# A minibinder against a DUF4276 family protein

An arginine on a strand of the target, a DUF4276 family protein from Burkholderiales, is surrounded by side chains from two helices of an 83-residue minibinder. The structures and outcomes described here are unverified predictions from a structural model, not measurements.

Target sequence: MSPIALVAEDKLTQAVLQKCIREILPNHWIVRSEVKGGRGNVQRELAAYANLSKKMPVLVGVDLDGDECAPGLLAKWDQAENLLVRVAVKEIESWVLADRRRLATFLDAPPNSLPTNPEQLQDPKLELLKLARAHAGTELRGDLVPRNFGQYPRIGPAYNLRMCSFVEARWRPRVAMGHSNSLSRAIAAMERIGAA

Starting binder: MINLIEFIFFRFEENGGEIAKLFFKIYELFQEKIDYLEKQLEENKENNGDPKLSKKLEKKKAMLLEMLADFVEVMEKYAEEQQ

Computed backbone of the complex, before any changes:
Amino acid sequence: MSPIALVAEDKLTQAVLQKCIREILPNHWIVRSEVKGGRGNVQRELAAYANLSKKMPVLVGVDLDGDECAPGLLAKWDQAENLLVRVAVKEIESWVLADRRRLATFLDAPPNSLPTNPEQLQDPKLELLKLARAHAGTELRGDLVPRNFGQYPRIGPAYNLRMCSFVEARWRPRVAMGHSNSLSRAIAAMERIGAA
Amino acid sequence: MINLIEFIFFRFEENGGEIAKLFFKIYELFQEKIDYLEKQLEENKENNGDPKLSKKLEKKKAMLLEMLADFVEVMEKYAEEQQ
Repeated sequence: MSPIALVAEDKLTQAVLQKCIREILPNHWIVRSEVKGGRGNVQRELAAYANLSKKMPVLVGVDLDGDECAPGLLAKWDQAENLLVRVAVKEIESWVLADRRRLATFLDAPPNSLPTNPEQLQDPKLELLKLARAHAGTELRGDLVPRNFGQYPRIGPAYNLRMCSFVEARWRPRVAMGHSNSLSRAIAAMERIGAA
Repeated sequence: MINLIEFIFFRFEENGGEIAKLFFKIYELFQEKIDYLEKQLEENKENNGDPKLSKKLEKKKAMLLEMLADFVEVMEKYAEEQQ
């Protein structure tokens, strides 16, 4: 089994990418899995991750909500000597929403209430919360949805726990990729790691 | 993640348990030290601490990551030789 390292901007991104590695790269094992709490923290350690990539693949998951940050990050990584797989998502909930049937079952929502193209959503996290608010049972709704919906905090008290658990147990990256071009590109990059 | 490492080293438990236990303990020490440095970096940033300290901690973490990667290579070579 070959080593791989994972760096994620937040916990849900970490869970999603870990599920992808387990499904797409079954002959790899995760040596380091880090949650950096923001794009700036990822950027500060880019040199260390580039050096690590000389010895193993490094998968980095960040949100692309600023073109200036994304081009700078991608340019440094395209110039690295080793394969450094970058995963750029607008908002990770767009990938979670892309497994429409499993998420609908989890939320107790009709499948036709889920968007067919979650990448076109302005705020995929908000859409997920609206679905949970409208359809989920009392316990799950209380975990995912904040009491003052539309105000701070934006997520319920157990949002990360429940969503990460769903992703680990039920979410299917190879199904979700059919409804998300950015996920499809990320999976293709992971498949290139597996082919090397 | 820890489950995957335990799975790998459980395969060698019957044949070389003391060496496998040593490798696992060294691996855990690297991870604990790296995690500790990561926590110090987070605390220094949250407390508007000295940027020079953050740079020193980042450099030390980077060095330990390289050492961990070298040790993982040793562990993999040992595991292959036991097959």

The arginine is target R32. Target W29 and V31 lie just before it, E34 and K36 just after, and a helix from N41 to K55 runs nearby. Each round alters the parent, meaning the best design so far.

## Round 1: E58->D

With E58->D, the predicted association with the target seems to deteriorate. Binder E58, in helix 3, grazes target R44 and E45, while the shorter aspartate makes no lasting contact. Binder K61 also stops packing against target E45, and binder V72 against target V31. Reach may matter here, since the charge is unchanged.

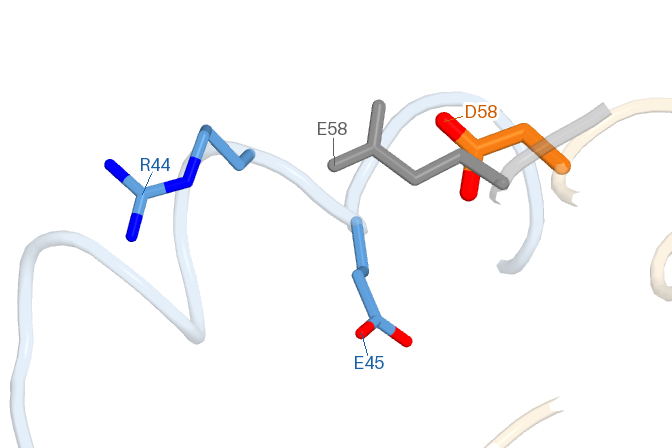
E58->D near target R44 and E45, with the old side chain gray, the new one orange and target residues blue. In every panel, a dashed line is a polar contact in that particular model; the text follows the consensus of the predictions, so the two can differ.

## Round 2: I5->L

Let's talk about I5->L, which leaves predicted binding about the same. Binder I5, in helix 1, rests against target W29, and leucine loses steady touch with the target. That contact appears dispensable, but the parent keeps I5.

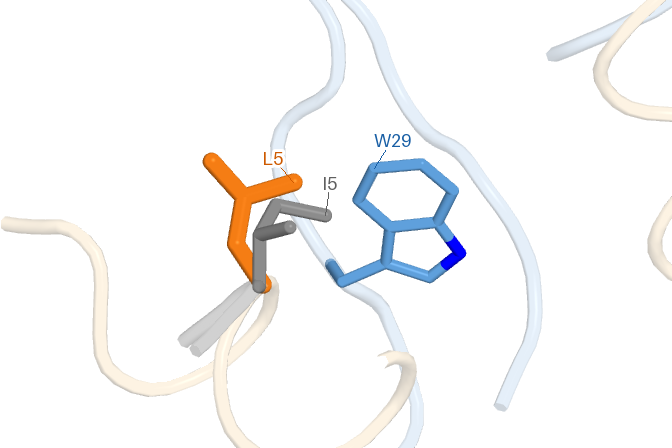
I5->L beside target W29.

## Round 3: K45->T, L65->Y, V72->I, E76->L

One would expect the variant with K45->T, L65->Y, V72->I and E76->L to bind far more weakly than the parent. In the parent, K45 of helix 2 sits near the like charge of target R44. In helix 3, L65 lies against target R32, V72 against target P3, W29 and V31, and E76 against target P3. The variant cannot be placed reliably, and no single change can be blamed.

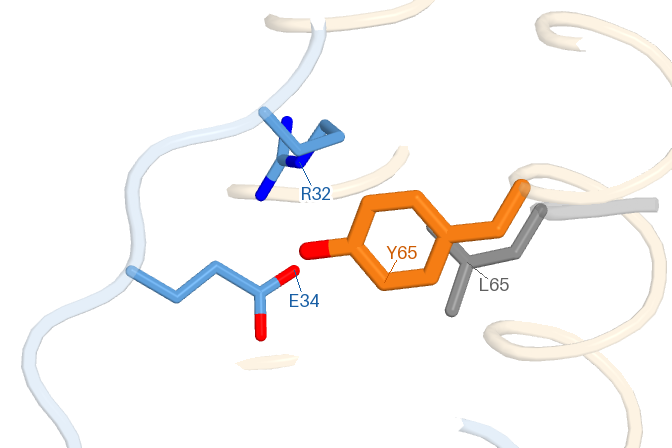
L65->Y near target R32 and E34, with the variant laid onto the earlier design's pose.

## Round 4: L65->F

Benchmarked against the parent, the L65->F variant ranks far lower for predicted binding. Binder L65 presses on target R32, whose aliphatic stem can suit a nonpolar neighbor. Phenylalanine is also nonpolar, yet the model settles on no dependable arrangement, so there are no new contacts to explain the drop.

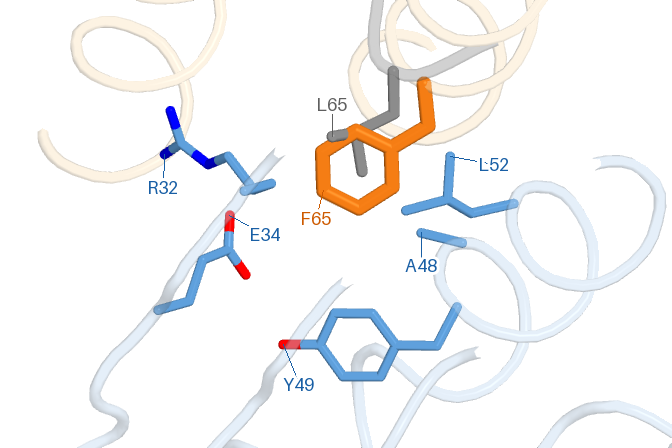
L65->F among target R32, E34, A48, Y49 and L52.

## Round 5: D70->W

If the binder is changed by D70->W, it is predicted to bind less strongly. Binder D70, in helix 3, forms a salt bridge with target K55. Tryptophan has no charge to offer and finds no stable contact instead, which probably accounts for the loss. Binder E76 also slips off target P3.

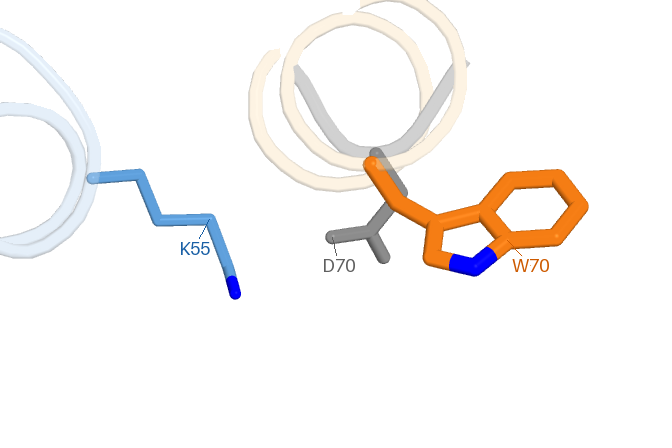
D70->W beside target K55.

## Round 6: E66->L

It seems from the model that the E66->L variant binds more strongly than the parent. Binder E66, in helix 3, only brushes target N51, whereas leucine nestles against target N51 and K55. A nonpolar side chain plausibly suits the carbon-rich parts of these residues. Elsewhere, binder E58 settles against target R44, while binder V72 and E76 loosen from target V31 and P3, respectively. This variant becomes the parent.

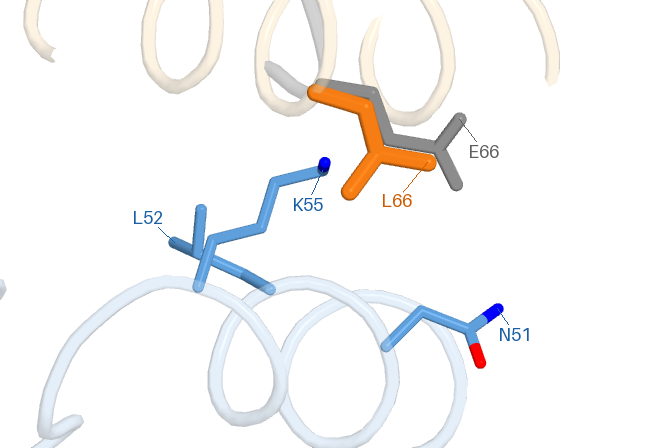
E66->L near target N51, L52 and K55.

## Round 7: A69->G

With A69->G, the modelled association seems to weaken. The methyl group of binder A69, in helix 3, sits against target K55, while glycine only skims target L52, K55 and M56. Binder L66 loses K55 too. New contacts, including binder F7 on target W29 and binder A62 on target A48, do not compensate. Lost packing is a likely cause, and glycine may also loosen the helix.

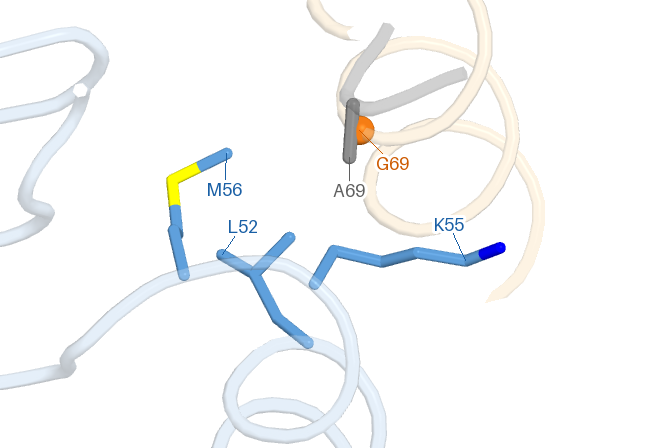
A69->G facing target L52, K55 and M56.

## Round 8: A62->G

The change A62->G makes little difference to predicted binding. At this helix 3 position, alanine and glycine alike hardly reach target A48, so there seems to be little packing to lose. Binder M1 picks up target I30, and binder E58 leaves target R44. The parent stays as it is.

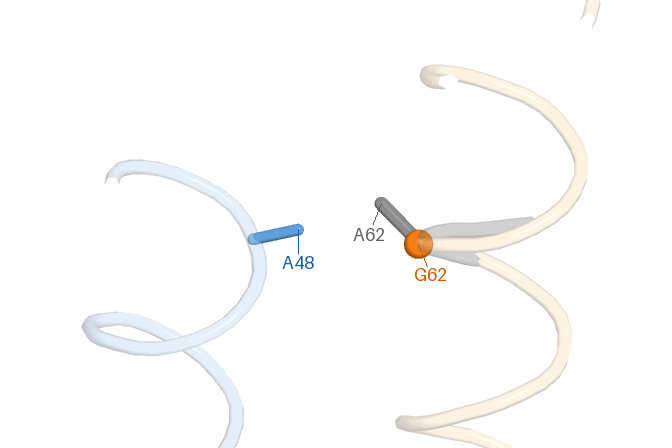
A62->G opposite target A48.

## Round 9: L68->N

One would expect the L68->N variant to bind more weakly than the parent. Binder L68, in helix 3, covers target V31 and R32, while the polar asparagine only grazes V31. Binder Q31 also loses its hydrogen bond to the target V31 backbone, although binder Y27 gains one. This patch appears to favor a hydrophobic partner.

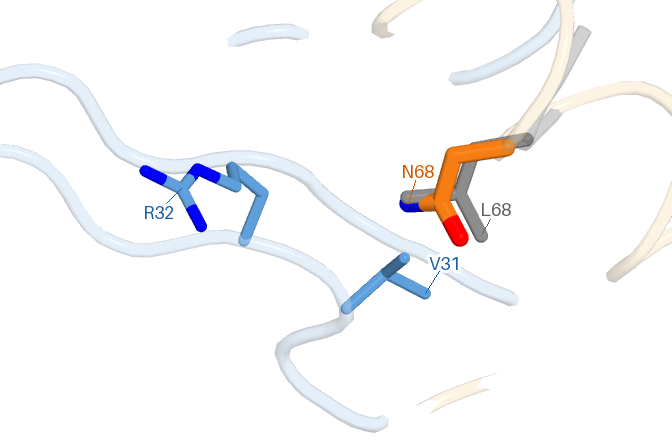
L68->N beside target V31 and R32.

## Round 10: L4->M

Set against the parent, the L4->M variant ranks about equally for predicted binding. Binder L4, in the N-terminal loop, leans on target W29, and the flexible methionine reaches target I30 as well. Binder E58 and V72 gain packing on target E45 and V31, respectively. The added contacts bring no clear benefit, and the change is not kept.

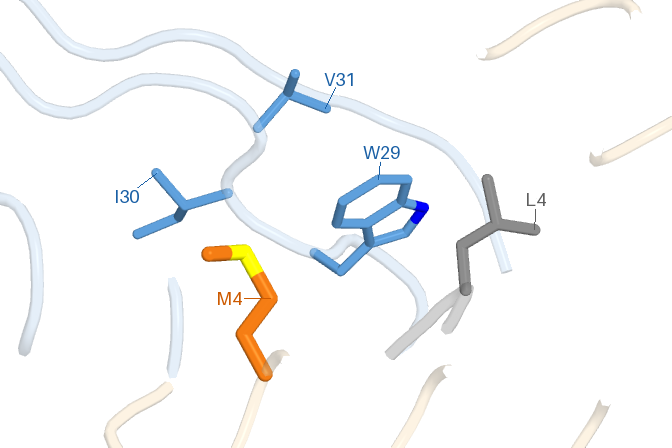
L4->M near target W29, I30 and V31, with the old binder laid onto the new pose.

## Round 11: Q31->W

If the binder is changed by Q31->W, it is expected to bind far less strongly. Binder Q31, in helix 2, hydrogen-bonds to target R32 and the backbone of target V31. The tryptophan variant has no trustworthy placement. A bulky ring probably cannot reproduce the amide's bonding along the strand.

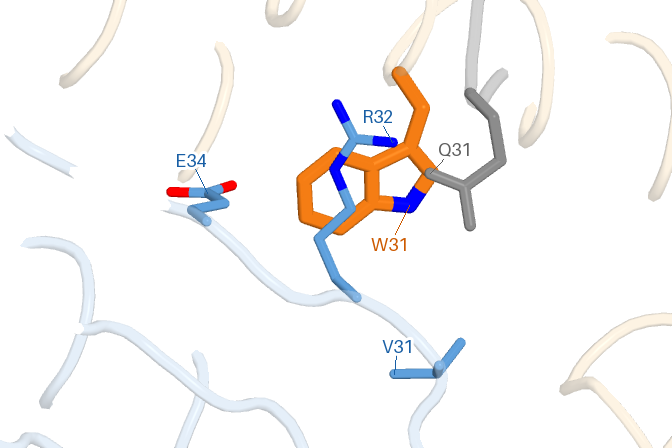
Q31->W near target V31, R32 and E34.

## Round 12: M1->I, K61->R, L65->W, E76->L

The variant with M1->I, K61->R, L65->W and E76->L seems, in the model, to bind less strongly than the parent. Binder M1, in the N-terminal loop, contacts target M1 and P26, while isoleucine only brushes target W29. In helix 3, R61 keeps the salt bridges of K61 to target E34 and E45, but sits near positive target R32 as well as K36. Binder W65 extends beyond target R32 to E34 and L52, and binder L76 rests on target W29, which E76 only skimmed.

Repulsion at R61 may contribute, but the changes cannot be separated. Since tryptophan finds a place at 65, size alone is unlikely to explain round 4.

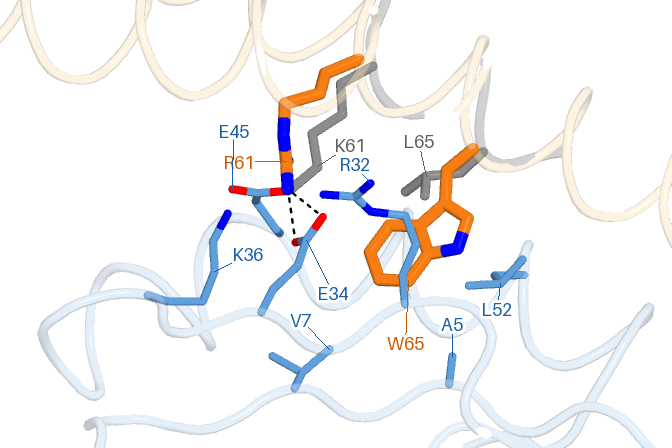
K61->R and L65->W among target A5, V7, R32, E34, K36, E45 and L52.

## Round 13: I34->E

With I34->E, the predicted association deteriorates sharply. Binder I34, in helix 2, lies against target R32. Glutamate might seem a natural partner for arginine, but the variant yields no reliable complex. It removes nonpolar packing and adds an acid near binder D35, already paired with R32, and target E34. Either effect could be responsible.

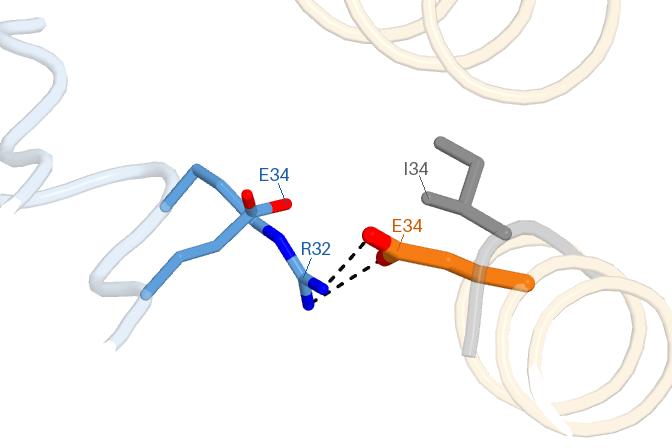
I34->E near target R32 and E34.

## Round 14: Q31->F, E58->N, A62->F, V72->F

Consider Q31->F, E58->N, A62->F and V72->F, which together greatly hurt predicted binding. Binder F31 trades glutamine's hydrogen bonds for packing on target W29 and V31. Binder N58 gives up target R44 and only grazes E45. Binder F62 now rests on target A48 and Y49, and binder F72 adds target M1 and S2 to P3 and W29.

The salt bridges from binder E38 to target K36 and binder K61 to target E45 break, though E38 finds target R32. Losing Q31 fits round 11, but is not isolated here.

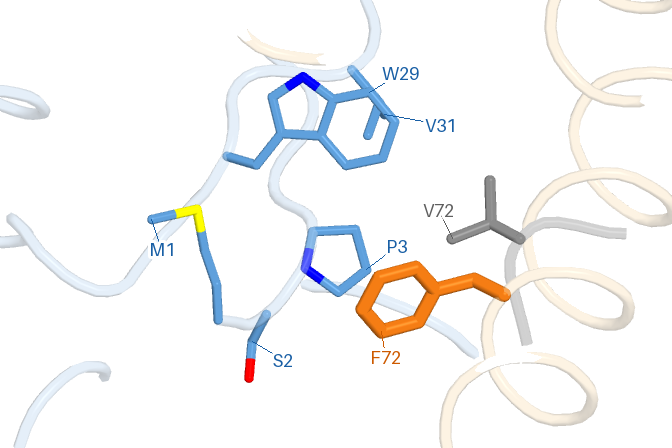
V72->F among target M1, S2, P3, W29 and V31.

## Round 15: Y27->R, I34->V, A69->M, E76->D

One would expect the variant with Y27->R, I34->V, A69->M and E76->D to bind far more weakly than the parent. In the parent, Y27 of helix 2 lies against target W29, I34 against target R32 and A69 against target K55, while E76 has only glancing contacts. The variant's position is too uncertain to interpret. Several packing residues change at once, so the cause remains open.

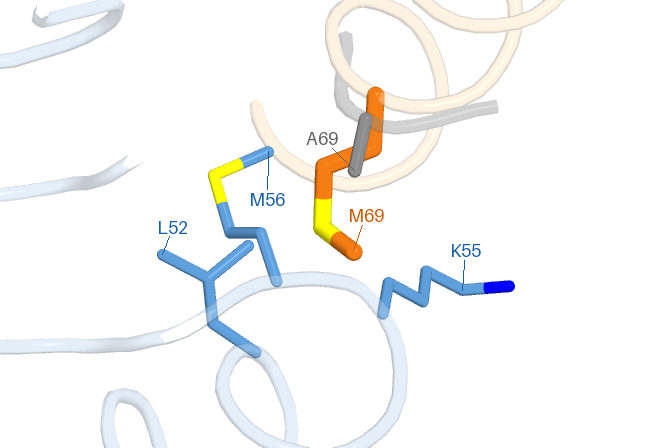
A69->M near target L52, K55 and M56, with the variant laid onto the earlier design's pose.

## Round 16: L4->K, E58->V, A62->G, M67->K

Benchmarked against the parent, the variant with L4->K, E58->V, A62->G and M67->K ranks higher for predicted binding. Binder K4 only brushes target W29, where leucine packed, but binder I5 and I8 now rest on that ring and binder E76 hydrogen-bonds to it. Binder V58 packs against target E45, where glutamate had packed on R44. Binder G62 still hardly reaches target A48, and position 67, in helix 3, makes no steady contact before or after.

Removing an acid near target E45 may help, but no change can be credited alone, and A62->G by itself was about neutral. All four are carried forward.

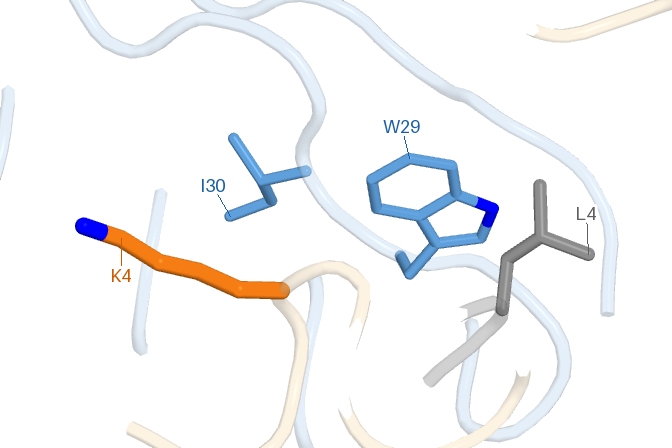
L4->K near target W29 and I30, with the old binder laid onto the new pose.

## What the target favors

The round 16 design is the best overall, with a confidently modelled interface and far better predicted binding than the start. It carries L4->K, E58->V, A62->G, E66->L and M67->K.

Final binder: MINKIEFIFFRFEENGGEIAKLFFKIYELFQEKIDYLEKQLEENKENNGDPKLSKKLVKKKGMLLLKLADFVEVMEKYAEEQQ

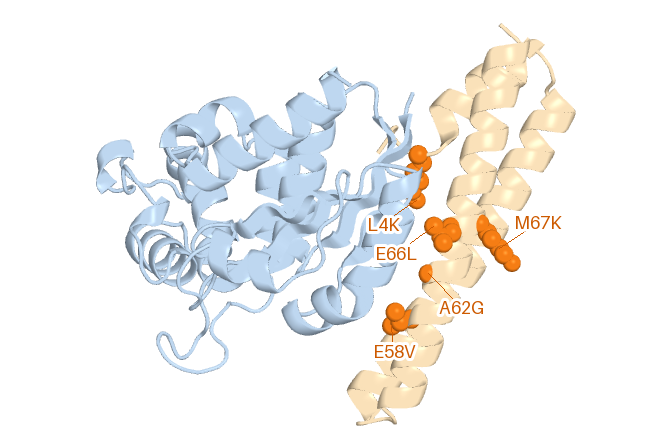
The final complex, with the target pale blue, the binder pale orange and side chains that differ from the start as orange spheres.

Around target V31 and R32, the predictions favor a hydrogen-bonding glutamine at binder position 31 and aliphatic packing from I34, L65 and L68. Against target N51 and K55, they favor leucine at binder position 66, alanine over glycine at 69 and an acid at 70.

The best design also keeps salt bridges from binder D35 to target R32, E38 to target K36, and K61 to target E34 and E45, none tested alone. Binder I5, I8, Y27 and V72 surround target W29, while positions 4, 5 and 62 tolerate the modest substitutions tried singly.

The predictions argue against aromatic rings at binder positions 31 and 65, an acid at 34, asparagine at 68, aspartate at 58 and tryptophan at 70. They do not reward added bulk for its own sake, and favor keeping the strand hydrogen bonds and the close packing around target R32 intact.